# Fitting an antibody Fv to a basic, aromatic face of a DNA alkylation repair enzyme

A surface that mixes positive charges with exposed aromatic rings makes competing demands on a binder. Carboxylates can pair with its arginines and lysines, but they are costly to strip of water and make poor cover for the rings. This largely helical site on a bacterial DNA alkylation repair enzyme posed that problem for an antibody Fv.

Target sequence: MREWAERDDLWLRRSAIISQLRHRERTNTQLLEDVIVPNLGDREFFVRKAIGWALRQYARTNPAWVRDVVTRHTDSMSGLSRREALKHL

Starting Fv: VH: QVQLVQSGAEVKKPGSSVKVSCKASGGNFRELIFSWVRQAPGQGLEWMGGIIVSEDYTNYAQKFQGRVTITADESTSTAYMELSSLRSEDTAVYYCARADIDTYDRAELVWGKGTTVTVSS VL: QSVLTQPPSVSAAPGQKVTISCSGSSSNIEDNDVSWYQQLPGTAPKLLIYDDDKRPSGIPDRFSGSKSGTSATLGITGLQTGDEADYYCGTEAEIGVPYIVFGGGTKLTVL

Here is the predicted structure of the unmutated complex.
């Protein structure tokens, strides 16, 4: 998944970002951050929405970690991704 | 706040096509996602397809694949849905509805008033 | 048959409470936000609830939404005769792609 997160094909990058969507407590947070960070500057709607979605879903399990990730990446994270990530917090 | 105005009612013969328009006013048209939803008399809501304006990306329900074309014209702030090879079963009210792509103004999901299309011989 | 299952009808007296269920799956209701729409006779649908449990401006707090697992619920308290309508649940079936799945609708009768 880390390799897919940096491919030219946005659909491969999207797949990497959402690869742990239903993992809950089994989420590898280092992997989740590793696949999101290379894509934070991407202006494609599909990628920005995927970042927000993956973080929103994991926030159901570990809201403090998600708040921390959003805070640490404030300057590079799109408004769409940030708002989606935090929408239920 | 974005408002939607749909084109007027149409009466069509089987085998013809209809093109329904949905003009958006207010807001930023490029930041909209449009859905087209129909409702046959006495029936529920049926999603037909949608478009992300900024991406020029369309997706269609399998049932309508090959008969429906959804487009958007930024110069007139208008979304279109064209349904071809009309049958009597296509008699319905056709709604456009929109959501904002880049804001959390999701409370502003707005439906048009609908366009009645009647298909009869 | 609809992917999202709603009871075909519910009824209650004025002033009472009613709930309308919407049952789906992990790929729709659990993973995506649920919206509820009210359709009064002869009119377009109107958004009542978005993001599972939030109300748009102008929607009174006697309308509420909730979600648990693969099931969502619309609650209506203090029923009025003007609440007599069809109610639909809907989800984005795949986030970031325009695609909406609707329930089959529930007719609310206020006796």
């Amino acid at each position: 998944m880390r390799e897919w997160a940096e491919r030219d094909d946005l659909w491969l990058r999207r797949s990497a970002i959402i690869s742990q969507l239903r993992h809950r407590e089994r989420t590898n947070t280092q992997l989740l951050e590793d696949v999101i960070v290379p894509n934070l500057g991407d202006r494609e709607f599909f990628v920005r929405k995927a970042i927000g979605w993956a973080l929103r879903q994991y926030a159901r399990t570990n809201p403090a970690w998600v708040r921390d990730v959003v805070t640490r990446h404030t300057d590079s994270m799109s408004g769409l991704s940030r708002r989606e990530a935090l929408k239920h917090l | 706040q974005v408002q939607l105005v749909q084109s007027g009612a149409e009466v069509k013969k089987p085998g013809s096509s209809v093109k329904v328009s949905c003009k958006a006013s207010g807001g930023n048209f490029r930041e909209l996602i449009f859905s087209w939803v129909r409702q046959a008399p006495g029936q529920g809501l049926e999603w037909m397809g949608g478009i992300i304006v900024s991406e020029d990306y369309t997706n269609y329900a399998q049932k309508f694949q090959g008969r429906v074309t959804i487009t958007a014209d930024e110069s007139t702030s208008t979304a279109y849905m064209e349904l071809s090879s009309l049958r009597s079963e296509d008699t319905a009210v056709y709604y456009c509805a929109r959501a904002d792509i880049d804001t959390y103004d999701r409370a502003e999901l707005v439906w048009g008033k609908g366009t009645t299309v009647t298909v009869s011989s | 048959q609809s992917v999202l299952t709603q009871p075909p009808s519910v009824s209650a007296a004025p002033g009472q409470k009613v709930t309308i269920s919407c049952s789906g799956s992990s790929s729709n209701i659990e993973d995506n936000d649920v919206s509820w729409y009210q359709q009064l006779p002869g009119t377009a649908p109107k958004l009542l609830i978005y993001d599972d449990d939030k109300r748009p401006s102008g929607i009174p707090d006697r309308f509420s939404g909730s979600k648990s697992g693969t099931s969502a619920t619309l609650g209506i308290t203090g029923l009025q005769t003007g609440d007599e309508a069809d109610y639909y649940c809907g989800t984005e079936a795949e986030i970031g792609v325009p695609y909406i799945v609707f329930g089959g609708g529930t007719k609310l009768t206020v006796l």

All structures and binding effects described here were inferred by computation, and none was observed experimentally. Numbering runs sequentially along each chain. Binder residues carry a VH or VL prefix, and unprefixed residues belong to the target.

In the starting model, VH I52, VH E55, VH Y57 and VH I101 gathered around the target's F45/F46 pair. Acidic VL residues formed salt bridges with R14, R22, R24, R56 and K87. A script chose the edits, applying each set to the best design so far, the incumbent.

## Trial 1

VH I52K/VL D33G/VL E94N was predicted to be severely damaging. The variant could not be placed reliably on the target, so only its former contacts offered clues. VH I52 had rested against F45 and F46, VL D33 had paired with R56 and K87, and VL E94 with R14. Putting a charge beside the rings while removing two acids plausibly harmed both kinds of contact.

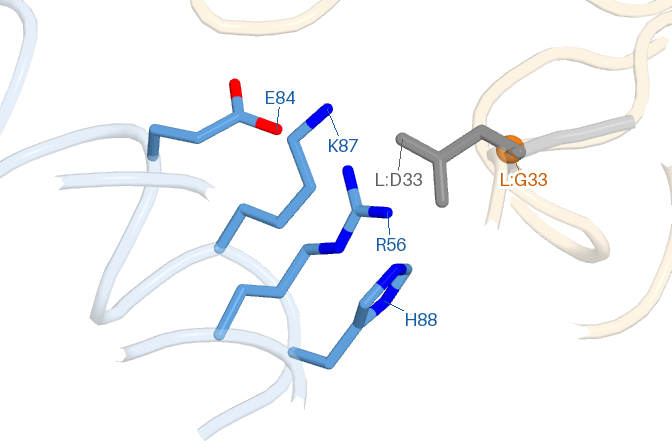
VL D33G overlaid on the earlier pose near R56, E84, K87 and H88, with the old side chain gray, the new one orange and target residues blue. Here and below, any dashes link polar atoms that lie close in one sampled model; the text counts only contacts that most of the models share.

## Trial 2

With VL D51R/VL D52P/VL G96S, predicted affinity fell. VL D51 had formed a salt bridge with K87, whereas the other two positions only grazed the target. No dependable pose emerged. An arginine facing that lysine was a likely liability, although proline or the loss of glycine could also have distorted the loops.

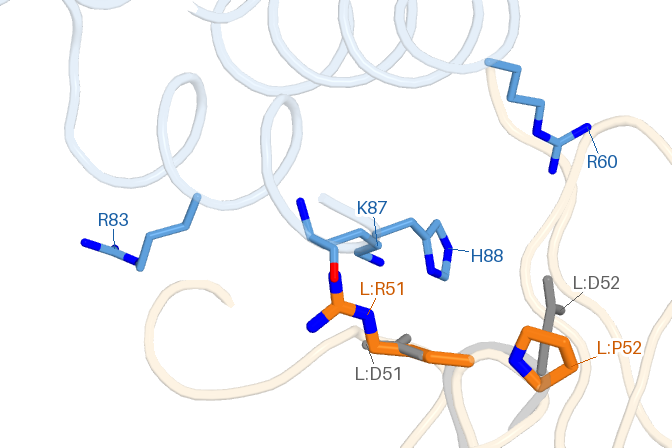
VL D51R/VL D52P overlaid on the earlier pose near R60, R83, K87 and H88.

## Trial 3

VH Y104T was predicted to be neutral, and the incumbent stayed. The CDR-H3 tyrosine had only brushed L80 and R83. Threonine packed against E84 and hydrogen-bonded to K87, while VH R106 came near the like-charged K49 and VL K67 moved away from R60. The new contacts brought no net gain, but the ring appeared dispensable.

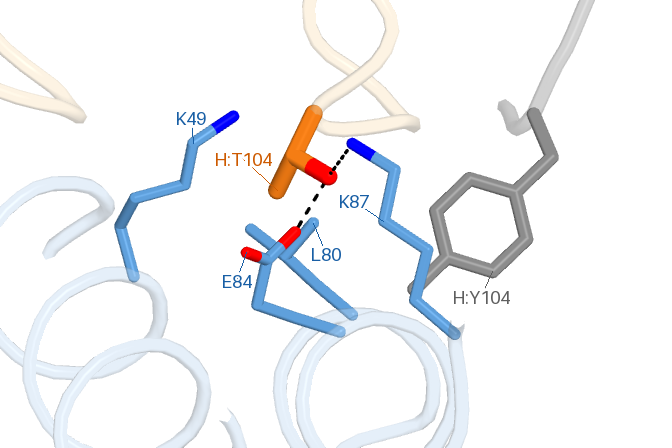
VH Y104T with K49, L80, E84 and K87, the old binder overlaid on the new pose.

## Trial 4

VH Y57L/VL D51S/VL K54G was predicted to weaken binding greatly. VH Y57 had packed on F46, VL D51 had paired with K87, and VL K54 had hydrogen-bonded to that lysine's backbone. The variant's placement was uncertain. Losing both holds on K87 along with an aromatic contact could explain the drop.

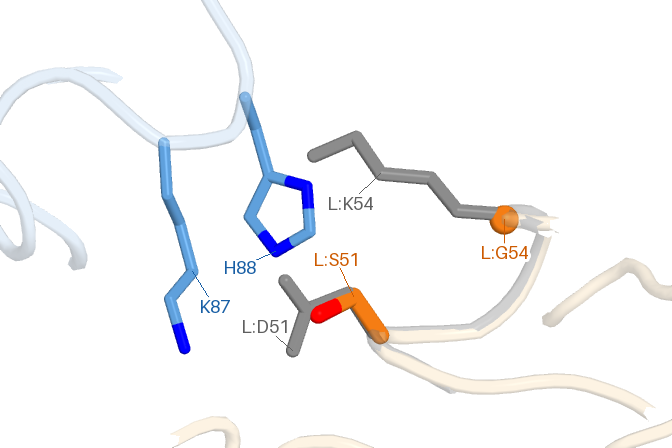
VL D51S/VL K54G overlaid on the earlier pose beside K87 and H88.

## Trial 5

VH Y57Q/VH I101V/VH D102M proved inferior by the score. VH Y57 and VH I101 had covered F46 and F45 respectively, and VH D102 had lain at the fringe of R48, L80 and R83. Thinner cover over the phenylalanines was a reasonable suspect, but there was no trustworthy pose to confirm it.

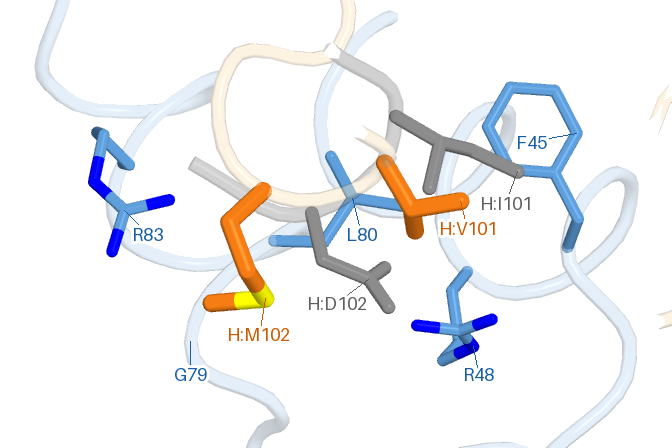
VH I101V/VH D102M near F45, R48, L80 and R83.

## Trial 6

Predicted affinity fell with VH Y57F/VH T103S/VH Y104R. VH position 57 kept a ring that could meet F46 but lost its hydroxyl. The other two positions had made only glancing contact around R83, where an added arginine might have been repelled. The pose was again unresolved, leaving the cause open.

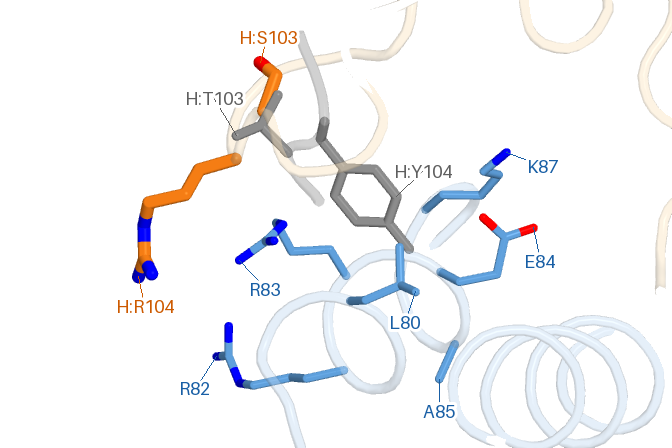
VH T103S/VH Y104R overlaid on the earlier pose near L80, R82, R83 and K87.

## Trial 7

VH Y104W/VL D52T/VL G96D was predicted to be tolerated, without displacing the incumbent. Tryptophan packed on R82 and R83, while neither new VL residue held a steady contact. VH I33 reached F45 and VL E94 gained salt bridges with K49 and R56, but VL D31 and VL D33 lost their bonds to R56. Gains and losses seemed to cancel.

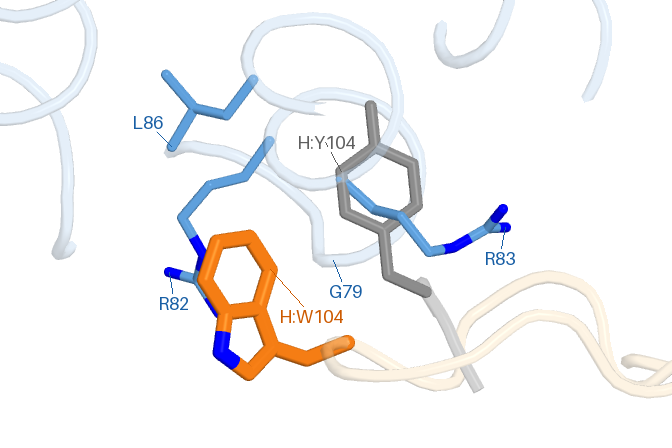
VH Y104W beside G79, R82, R83 and L86, the old binder overlaid on the new pose.

## Trial 8

VH D102E/VH Y104T/VL D31F was predicted to strengthen binding, and all three edits entered the incumbent. With one more methylene, VH E102 reached R48 for a salt bridge and made a backbone hydrogen bond to R83. VH T104 merely skimmed L80.

In CDR-L1, VL D31 had paired with R22 and hydrogen-bonded to Q57. VL F31 instead packed on L21, R22 and Q57, kept the backbone hydrogen bond to R56 and added one to W53. Long polar side chains have nonpolar stems on which a ring can rest. Since VH Y104T alone had been neutral, the other two edits were the likelier contributors, though their shares could not be separated.

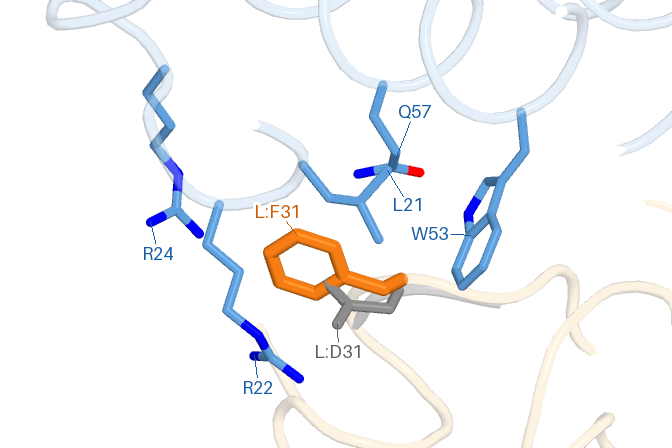
VL D31F among L21, R22, R24, W53 and Q57.

## Trial 9

Predicted affinity rose with VL N32H, which was carried forward. Asparagine had only skirted W53 and R56, whereas histidine packed against W53. A flat, polar ring probably suited this tryptophan in its charged surroundings. The edit prevailed even though VL I95 lost its own packing on W53 and a backbone hydrogen bond to R14.

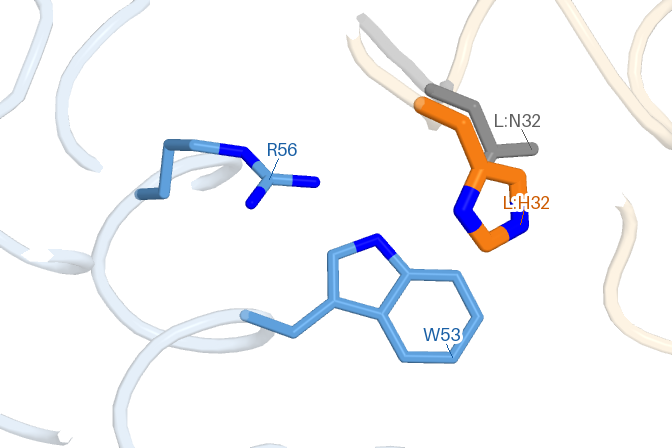
VL N32H beside W53 and R56.

## Trial 10

VL E94V was predicted to be deleterious. The CDR-L3 glutamate had paired with R14 and packed on W53, and valine kept no steady contact. VL I95 recovered its interactions with both residues, apparently without making up the loss. The position seemed to benefit from glutamate's reach, its charge or both.

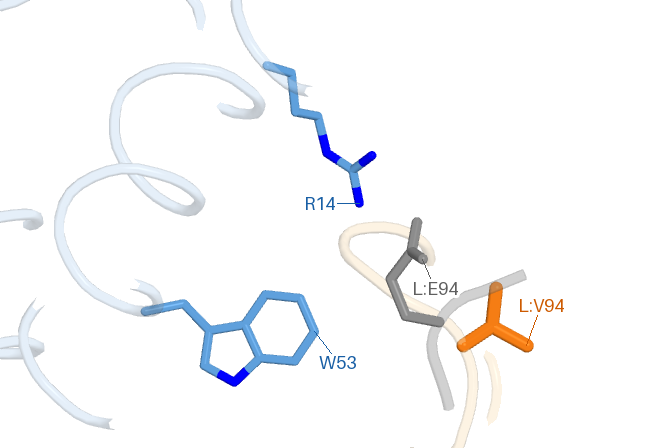
VL E94V near R14 and W53.

## Trial 11

VH I101T/VL I95L/VL V97P was superior by the score and became the incumbent. VH T101 retained packing on F45, and VL position 95 lacked a stable contact both before and after. The clearest change was VL P97, which packed on F45 and F46 where valine had had no lasting partner. Proline sits well against aromatic faces and may have stiffened CDR-L3, but its effect was not isolated.

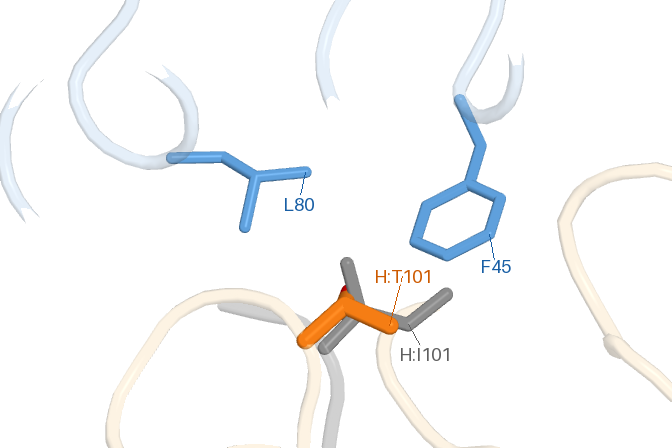
VH I101T beside F45 and L80.

## Trial 12

For VH E102D/VL E30G/VL F31Y, predicted affinity fell sharply. VH E102 had by then been bridging both R48 and R83, and the shorter aspartate held neither. Glycine removed the salt bridge from VL E30 to R24. VL Y31 preserved most of the phenylalanine's contacts but lost L21. The missing ion pairs offered a plausible explanation, and suggested that an acid needed enough length to reach its partner.

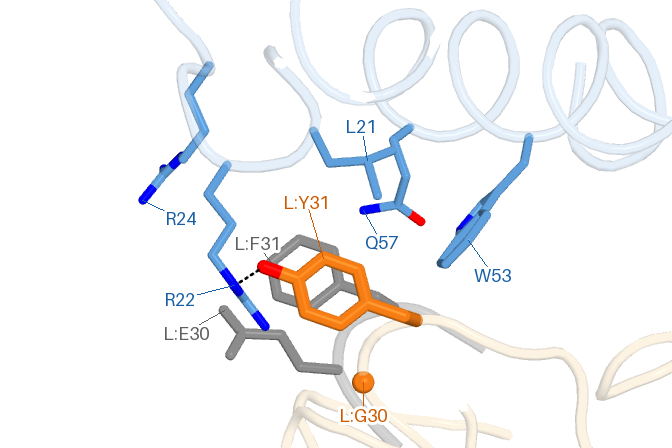
VL E30G/VL F31Y near L21, R22, R24, W53 and Q57.

## Trial 13

VH E55R/VL D52N/VL E94V was predicted to weaken binding. VH E55 had sat near the like-charged E44 while packing on F45 and F46 and hydrogen-bonding to the F45 backbone. Arginine paired with E44 and still touched F46, but gave up F45. VL N52 remained peripheral. Valine removed the salt bridge of VL E94, whose partner in this incumbent was R22, and had already been unfavorable alone.

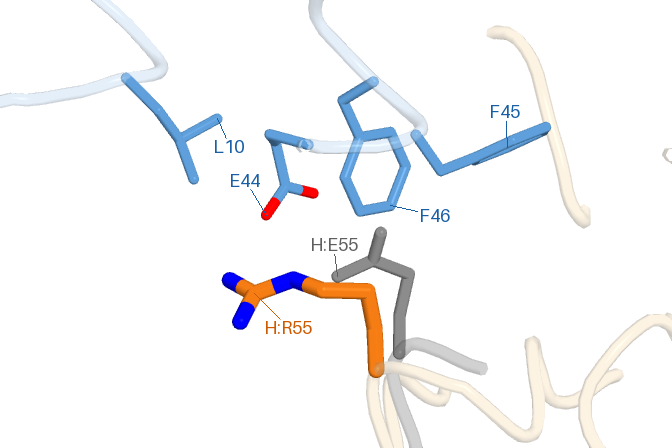
VH E55R with L10, E44, F45 and F46.

## Trial 14

VH E31N/VH E55R/VH D105S was predicted to be strongly deleterious. VH R55 paired with E44 but packed on neither phenylalanine. VH position 31 had no steady contact in either form, VH S105 lost a faint contact with K87, and VH T104 gained packing on R83. The contacts did not fully explain so large a drop. Stripping three acids from a binder facing a basic surface may have contributed.

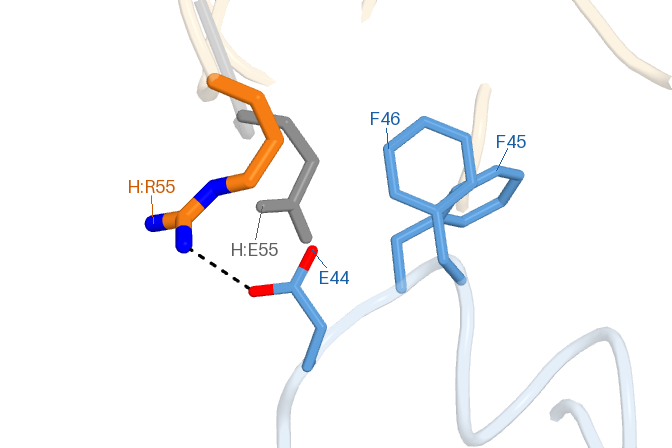
VH E55R near E44, F45 and F46.

## Trial 15

VH I33M/VH E55V/VH E102W came out inferior by the score. VH M33 and VH V55 made only slight contact with the phenylalanine patch, where their predecessors had packed. VH W102 grazed L80 and R83 and forfeited the salt bridges to R48 and R83. Nonpolar side chains apparently offered little unless their shapes fitted.

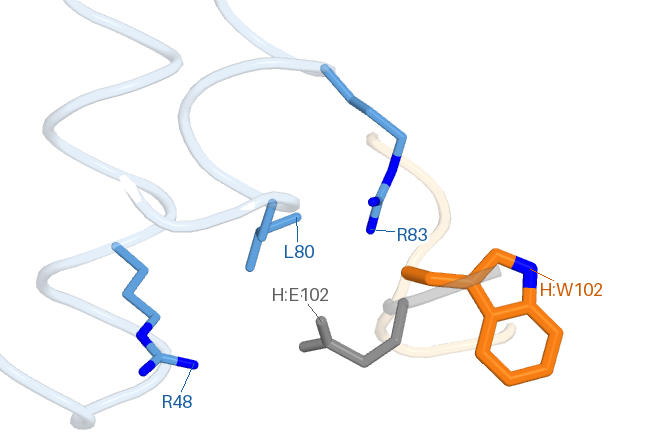
VH E102W near R48, L80 and R83.

## Trial 16

VL S26R/VL E30G/VL F31R was predicted to be highly damaging. VL R26 found no steady partner, and VL G30 lost the salt bridge to R24. VL R31 kept the backbone bond to R56, but lost the one to W53 and replaced the ring's packing with a positive charge beside R22. CDR-L1 had probably become too cationic for this patch while also losing packing.

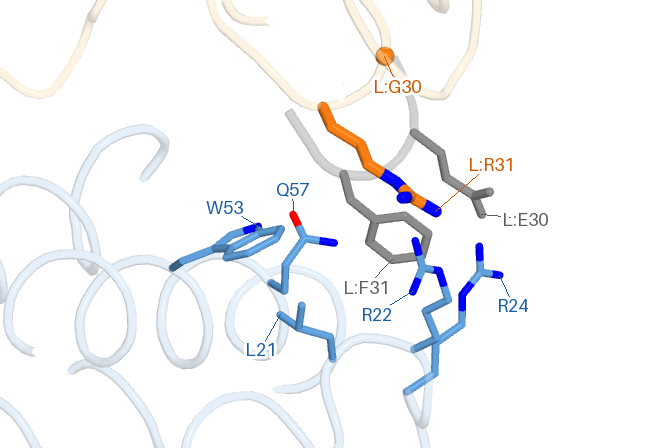
VL E30G/VL F31R near L21, R22, R24, W53 and Q57.

## Trial 17

With VH E55R alone, predicted affinity fell. Arginine again formed a salt bridge with E44, but the glutamate's packing on F45 and F46 and its hydrogen bond to the F45 backbone disappeared. VH I33 also lost F45. Fitting the aromatic patch appeared to matter more than relieving the charge repulsion, consistent with the loss of F45 packing in every variant at this position.

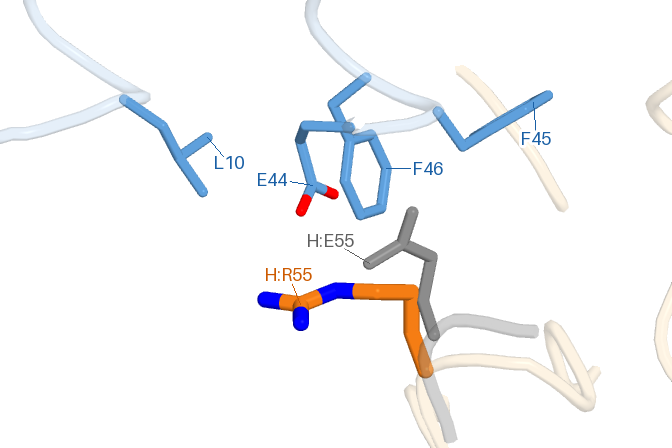
VH E55R alongside L10, E44, F45 and F46.

## What this target wants from a binder

The best design came from trial 11 and combined VH I101T/VH D102E/VH Y104T with VL D31F/VL N32H/VL I95L/VL V97P. Its predicted binding was far stronger than that of the start, with moderate confidence in the modelled interface.

Final Fv: VH: QVQLVQSGAEVKKPGSSVKVSCKASGGNFRELIFSWVRQAPGQGLEWMGGIIVSEDYTNYAQKFQGRVTITADESTSTAYMELSSLRSEDTAVYYCARADTETTDRAELVWGKGTTVTVSS VL: QSVLTQPPSVSAAPGQKVTISCSGSSSNIEFHDVSWYQQLPGTAPKLLIYDDDKRPSGIPDRFSGSKSGTSATLGITGLQTGDEADYYCGTEAELGPPYIVFGGGTKLTVL

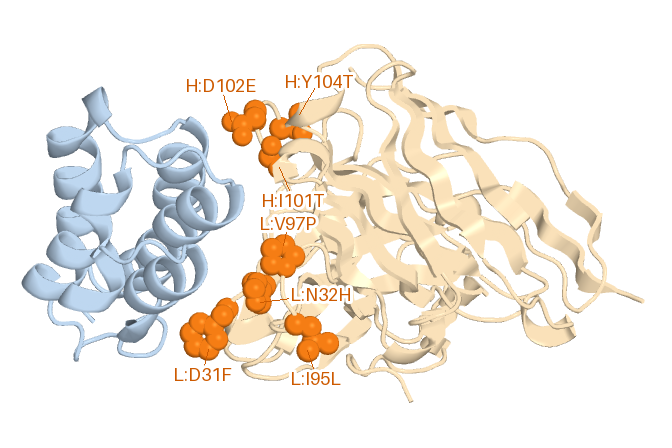
The final complex, with the target pale blue, the binder pale orange and side chains that differ from the start as orange spheres.

The predictions favored close cover of F45 and F46, supplied by VH I33, VH I52, VH E55, VH Y57, VH T101 and VL P97. They also favored rings in CDR-L1, with VL F31 against L21, R22 and Q57, and VL H32 against W53.

Around these patches, they favored acids able to reach the basic residues: VH E102 for R48 and R83, VL E30 for R24, VL E94 for R22, and VL D33 and VL D51 for K87. VL E92 also paired with K49 but was never varied. Single edits supported VL H32, VL E94 and VH E55, while the other preferences rested on grouped edits and modelled contacts. VH position 104 tolerated both small and aromatic side chains.

The predictions argued against adding positive charge opposite R22 or K87, shortening or removing paired acids, and trading packing on F45 for a salt bridge with E44.